# Redesigning a minibinder for a NUDIX domain-containing protein

The target is a NUDIX domain-containing protein from an Acidimicrobiia bacterium.

Target sequence: MTRPARPSAKAVVVEEDRVLLNHMHHERVGDFYEFPGGGIQTGETLQQAVRREVREETGYAVNVHELLWVRDYIAANHALAFLDPPGFHAVDLLFRCSLAGPAVAEAHESDNHQIGVEWIAAGRLRDIRLAPAALVPLLEAFLSDRTVVRPIYLGDVGPSA

Starting binder sequence: MSAKEEEIEAALKIFLDFVRDILKKIEEASDDGDDDEKRAELMAELEHATEAFLQWLARKLRN

All structures and outcomes here are computed predictions, not experimental measurements.

## Variant 1: A52V

Ala52, in the binder's second helix, rests against target Ala81 and Phe82. Which way does A52V shift predicted affinity from that of the starting design, our first reference?

Result: Upward; affinity likely rises, and this variant becomes the reference. Val52 keeps the same partners, although binder Ile14 loses touch with Phe82. Valine's extra methyl groups probably fill this hydrophobic spot more snugly.

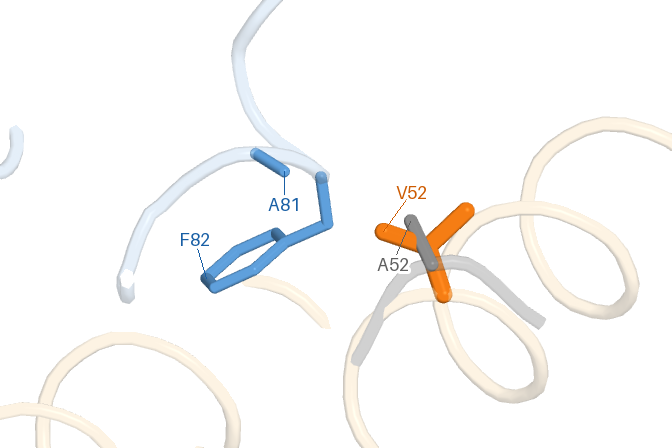
A52V beside target Ala81 and Phe82, with the old side chain gray, the new one orange and target residues blue. The close-ups each come from a single predicted structure, whose polar contacts are dashed; a bond that most other predictions lack is treated as absent in the text.

## Variant 2: F15V/H48L

Binder Phe15, in the first helix, meets target Phe82, while His48, in the second, touches target Pro86. Can F15V/H48L be regarded as beneficial for predicted binding?

Result: No, it is strongly detrimental, and the reference stays. No reliable complex emerges. Both changes replace rings with branched aliphatic groups that may cover the target poorly, but either could be responsible.

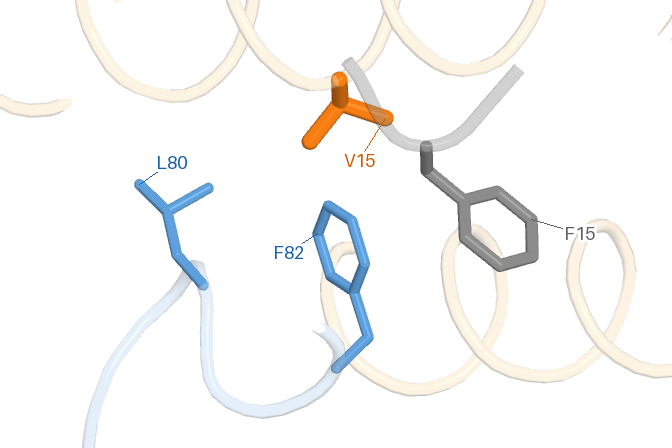
F15V near target Leu80 and Phe82.

## Variant 3: F18E/D21M/A49L

Binder Phe18 lies against target Arg28 and Phe82, Asp21 forms a salt bridge with Arg28, and Ala49 touches Phe82. What is the predicted binding consequence of F18E/D21M/A49L?

Result: Decline. It is steep, the binder's placement becomes uncertain, and we keep the reference. Methionine cannot form a salt bridge, and leucine may crowd Phe82, though no single change can be blamed.

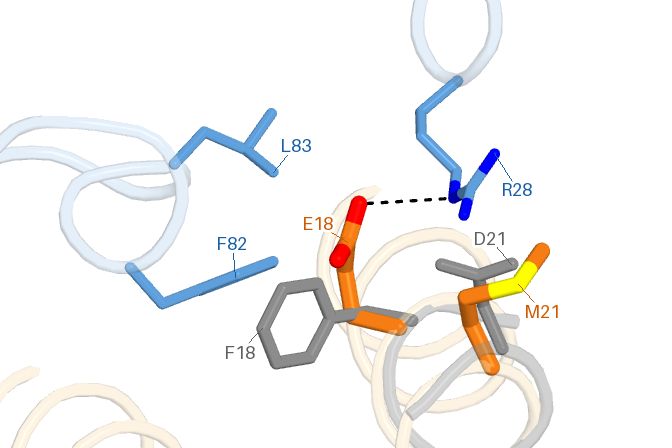
F18E and D21M beside target Arg28, Phe82 and Leu83.

## Variant 4: H48L/R59E

Binder His48 touches target Pro86, and Arg59, late in the second helix, hydrogen-bonds to the backbone of target Ala76. Does H48L/R59E compromise predicted binding?

Result: Yes, severely, so the reference stands. No dependable binding mode is found. Glutamate cannot donate a hydrogen bond to a backbone carbonyl as arginine can, and Leu48, now present in another failed variant, is also suspect.

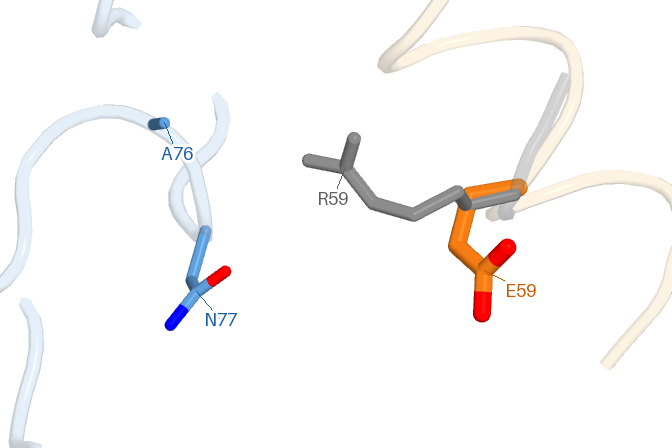
R59E near target Ala76 and Asn77, with the variant laid onto the reference pose.

## Variant 5: A11V/F18Q/H48W

Binder Ala11 only grazes target Ala79 and Leu80. Phe18 contacts target Arg28 and Phe82, and His48 contacts Pro86. Is the target expected to be bound less tightly after A11V/F18Q/H48W?

Result: No, more tightly, and all three changes enter the reference. Val11 reaches Leu80 and Phe82. Gln18 hydrogen-bonds to Arg28 and touches Phe82 and Leu83. Trp48 spreads over target Ala76, Pro85, Pro86 and Gly87, with hydrogen bonds to the backbone of Ala81 and Asp84.

Binder Ile14 also gains Arg28, Phe82 and Leu83, while Trp56 loses target His78. The broad indole ring plausibly suits the proline-rich loop, but the credit belongs to the combination.

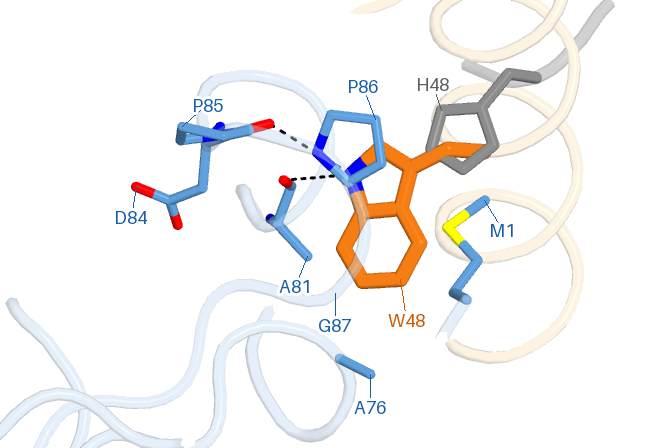
H48W among target Ala76, Ala81, Asp84, Pro85, Pro86 and Gly87.

## Variant 6: E51T

Binder Glu51, about a helical turn from Trp48, has no lasting contact with the target. In which direction does E51T move predicted affinity?

Result: Upward, and Thr51 is carried forward. It makes no steady contact either, but Trp48 now also nestles against target Ala75 and Ala81. A shorter, uncharged neighbor may let the indole settle better.

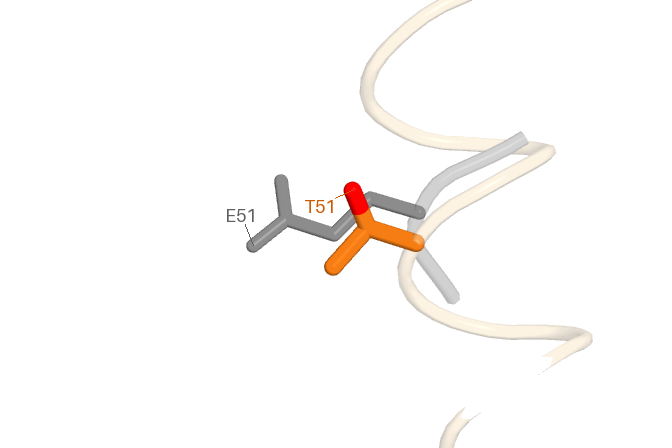
E51T, with no target residue close enough to be drawn.

## Variant 7: A3P

Ala3 sits at the start of the binder's first helix, clear of the target. Does A3P benefit predicted engagement?

Result: No, it is essentially inconsequential and is not adopted. Pro3 also stays clear. Proline disrupts the middle of a helix but is often tolerated in the first turn, which may explain this.

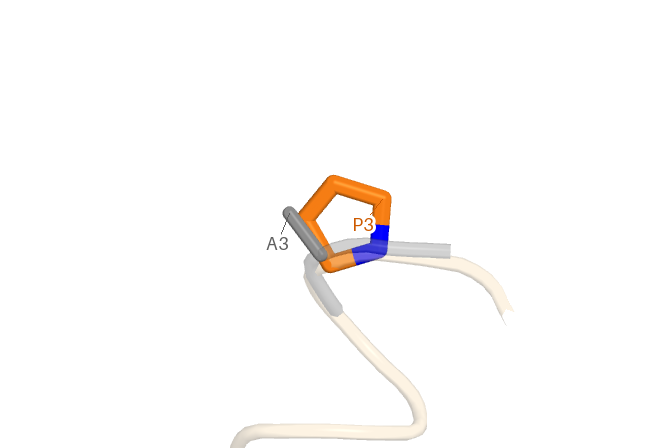
A3P, with no target residue near enough to show.

## Variant 8: A3P/Q55A

Neither binder Ala3 nor Gln55, in the second helix, touches the target consistently. What verdict describes the predicted effect of A3P/Q55A on binding?

Result: Decline. The drop is large, and the reference stays. Neither new residue makes steady contact, and Trp48 loses target Ala75, which hardly explains so much. Since A3P alone is neutral, suspicion falls on Q55A or on the pairing.

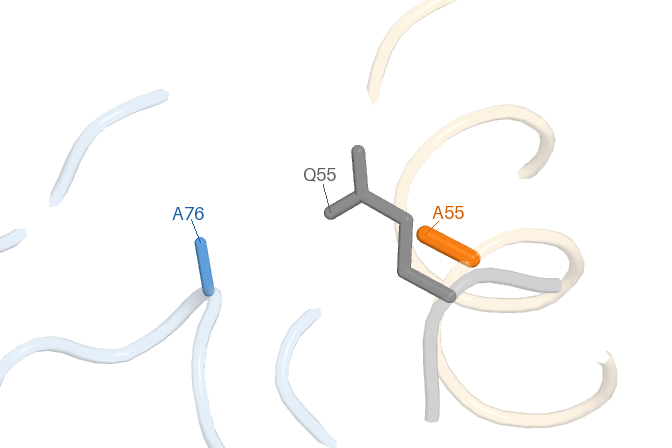
Q55A near target Ala76.

## Variant 9: D35S

Asp35 lies in the loop between the binder's helices, without regular target contact. Does D35S compromise binding in the model?

Result: No, predicted binding is intact and about the same, so the reference is unchanged. Ser35 likewise stays off the interface, and both small polar residues probably suit this loop.

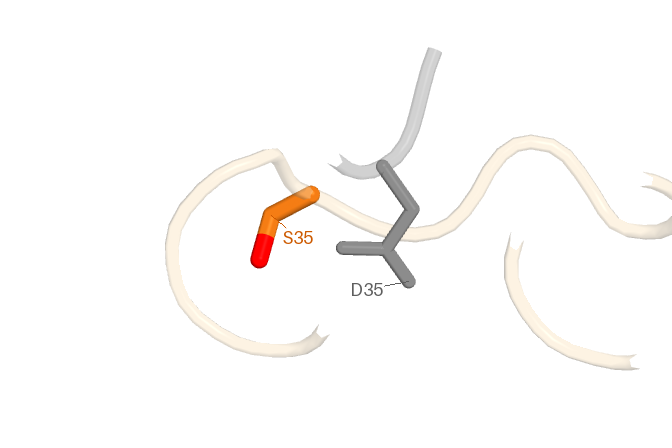
D35S, with no target residue within drawing range.

## Variant 10: V11I/F15Y

Binder Val11 touches target Leu80 and Phe82, and Phe15 also meets Phe82. Will the modelled binder hold its target less tightly after V11I/F15Y?

Result: Yes, less tightly, and neither change is kept. Both residues retain their partners, and a backbone hydrogen bond appears between binder Asp17 and target Arg28. These contacts do not explain the loss; the added methyl or hydroxyl may fit poorly in an already snug patch.

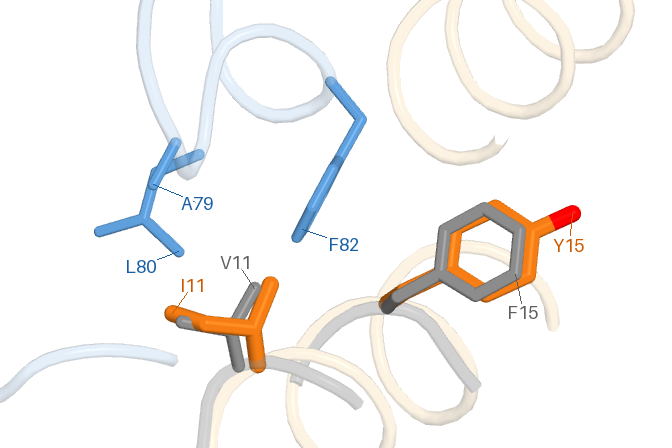
V11I and F15Y beside target Ala79, Leu80 and Phe82.

## Variant 11: V52I/F53G

Binder Val52 now contacts target Ala76, Ala81 and Phe82, and its neighbor Phe53 adjoins Phe82. Which way does V52I/F53G shift predicted affinity?

Result: Downward; affinity likely drops sharply, and we keep the reference. No convincing docked arrangement remains. Glycine removes an aromatic wall beside Phe82 and tends to destabilize helices, although crowding by Ile52 could contribute.

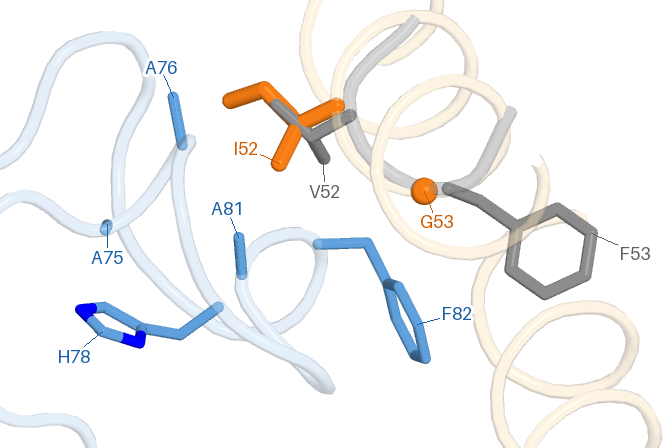
V52I and F53G near target Ala76, Ala81 and Phe82, with the variant laid onto the reference pose.

## Variant 12: F15I/R59Q

Binder Phe15 meets target Phe82. Arg59 lies along target Asn77 and hydrogen-bonds to the backbone of Ala76 and Asn77. Can F15I/R59Q be counted as a predicted benefit?

Result: No, it is highly detrimental and is discarded. The complex cannot be modelled with confidence. Isoleucine lacks the aromatic face and glutamine lacks arginine's reach and charge; either loss could matter.

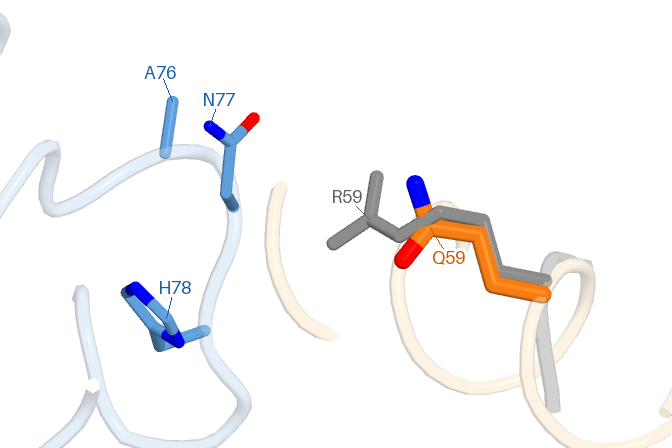
R59Q near target Ala76, Asn77 and His78.

## Variant 13: F15K

This time binder Phe15, which leans against target Phe82, changes alone. What does F15K do to predicted binding?

Result: Decline. It is drastic, leaving no trustworthy pose, and the reference holds. Lysine puts a charge into a hydrophobic cluster. Together with the valine, isoleucine and tyrosine variants, this suggests that a plain aromatic ring fits best here.

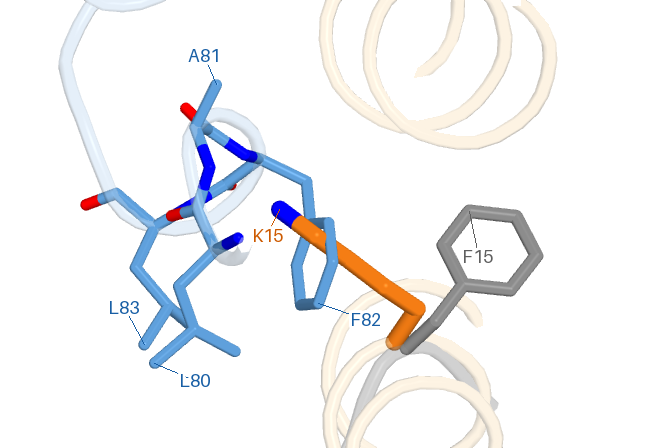
F15K near target Leu80, Ala81, Phe82 and Leu83, with the variant laid onto the reference pose.

## Variant 14: I14Y/E45Y

Binder Ile14 sits among target Arg28, Leu80, Phe82 and Leu83, while Glu45, in the second helix, touches Pro86. Is predicted binding compromised by I14Y/E45Y?

Result: Yes, badly, and the reference stays. The binder has no well-defined position. Tyrosine may be too bulky for the enclosed space around position 14, but its effect cannot be separated from that of Tyr45.

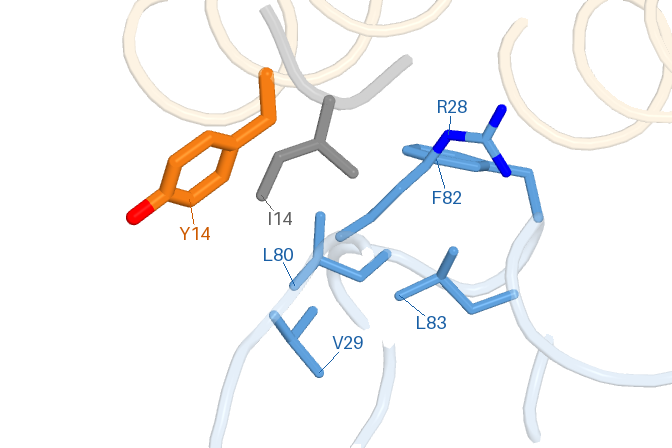
I14Y among target Arg28, Val29, Leu80, Phe82 and Leu83.

## Variant 15: V11I/I14K/D17E

Binder Val11 and Ile14 share target Leu80 and Phe82. Ile14 also reaches Leu83 and Arg28, which binder Asp17 just brushes. Should we expect looser binding after V11I/I14K/D17E?

Result: Yes, predicted binding is far looser, and nothing is carried forward. No credible complex forms. Lys14 would bring positive charge beside Arg28 and into a nonpolar patch, a plausible cause, though the other changes may contribute.

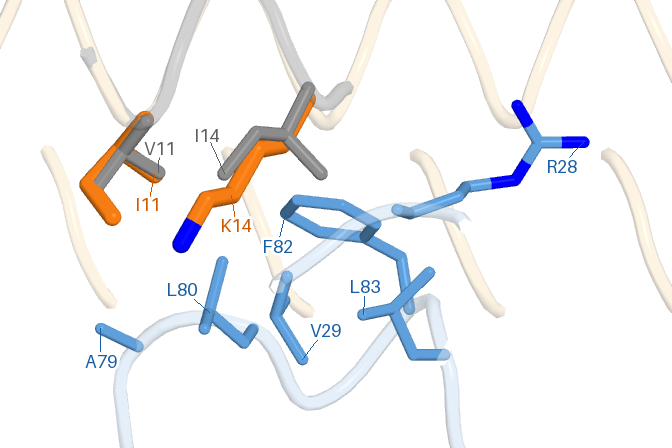
I14K and V11I near target Arg28, Leu80, Phe82 and Leu83, with the variant laid onto the reference pose.

## Variant 16: Q18E/W48L/R59Q

Binder Gln18 hydrogen-bonds to target Arg28 and touches Phe82 and Leu83. Trp48 covers the loop around target Pro86, and Arg59 holds the backbone of Ala76 and Asn77. Where does Q18E/W48L/R59Q take predicted affinity?

Result: Downward, by a wide margin, so the reference remains. The binding mode is unresolved. Leucine offers neither the indole's breadth nor its hydrogen-bond donor, and Gln59 may fall short of the backbone, but neither change is isolated.

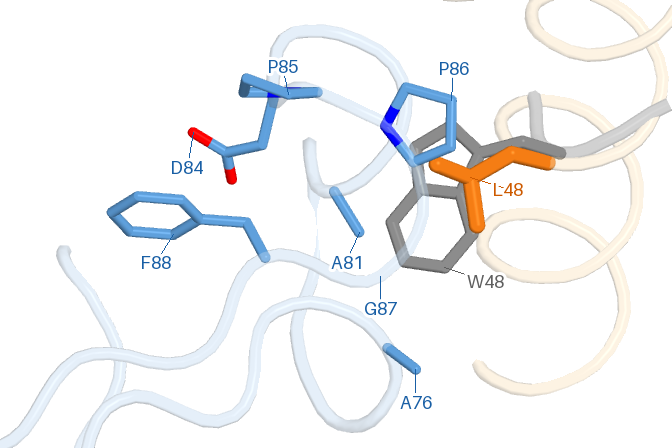
W48L near target Ala81 and the loop from Asp84 to Phe88, with the variant laid onto the reference pose.

## Variant 17: Q18E/E45R

Binder Gln18 hydrogen-bonds to target Arg28 and touches Phe82 and Leu83, while Glu45 contacts Pro86. Is Q18E/E45R beneficial for predicted engagement?

Result: Yes, it is beneficial, and both changes join the reference. Glu18 forms a salt bridge with Arg28 while keeping Phe82 and Leu83, and Arg45 still touches Pro86. The charge pairing is an appealing explanation, although Arg45 may help too. The earlier failures containing Glu18 probably owe more to their accompanying changes.

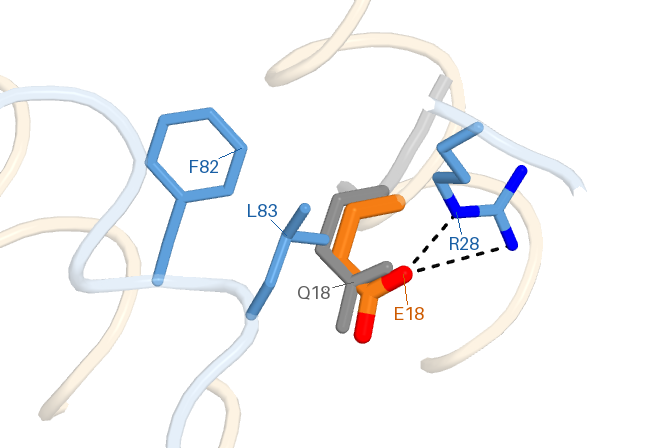
Q18E beside target Arg28, Phe82 and Leu83.

## Variant 18: E9D/V52A

Binder Glu9, in the first helix, has no persistent target contact, whereas Val52 touches target Ala76, Ala81 and Phe82. Which verdict sums up the predicted effect of E9D/V52A on binding?

Result: Decline. The reference is retained. Asp9 makes no steady contact, and Ala52 keeps only Ala81. The lost packing is the likely cause, consistent with the gain from A52V alone.

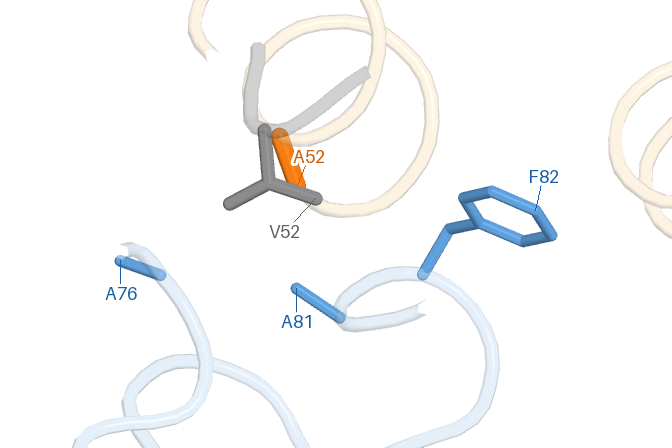
V52A beside target Ala76, Ala81 and Phe82.

## What the predictions favor

The best design is variant 17, which differs from the start by A11V/F18E/E45R/H48W/E51T/A52V. Its interface is modelled with confidence, and it is predicted to bind far better than the starting design.

Final binder sequence: MSAKEEEIEAVLKIFLDEVRDILKKIEEASDDGDDDEKRAELMARLEWATTVFLQWLARKLRN

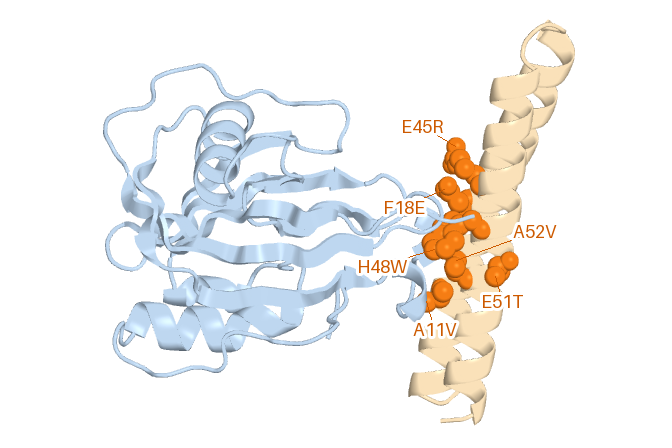
The final complex, with the target pale blue, the binder pale orange and side chains that differ from the start as orange spheres.

The predictions favor a close-fitting hydrophobic cradle for target Phe82, built from binder Val11, Ile14, Phe15, Ala49, Val52 and Phe53. Beside it, the acidic binder residues Glu18 and Asp21 pair with target Arg28.

Along the binder's second helix, they favor a broad aromatic hydrogen-bond donor, Trp48, against the target's proline-rich loop, and a long donor, Arg59, at the backbone of target Ala76 and Asn77. Binder Arg45 and Trp56 add contacts with target Pro86 and Ala79, respectively. Threonine is preferred to glutamate at binder position 51, and Gln55 seems worth keeping despite its lack of steady contact.

The predictions argue against lysine at binder position 15 and alanine at 52. With less certainty, because the changes come in groups, they also disfavor other replacements for Phe15, charge or a bulky ring at 14, leucine at 48, glycine at 53, and the loss of Asp21 or Arg59.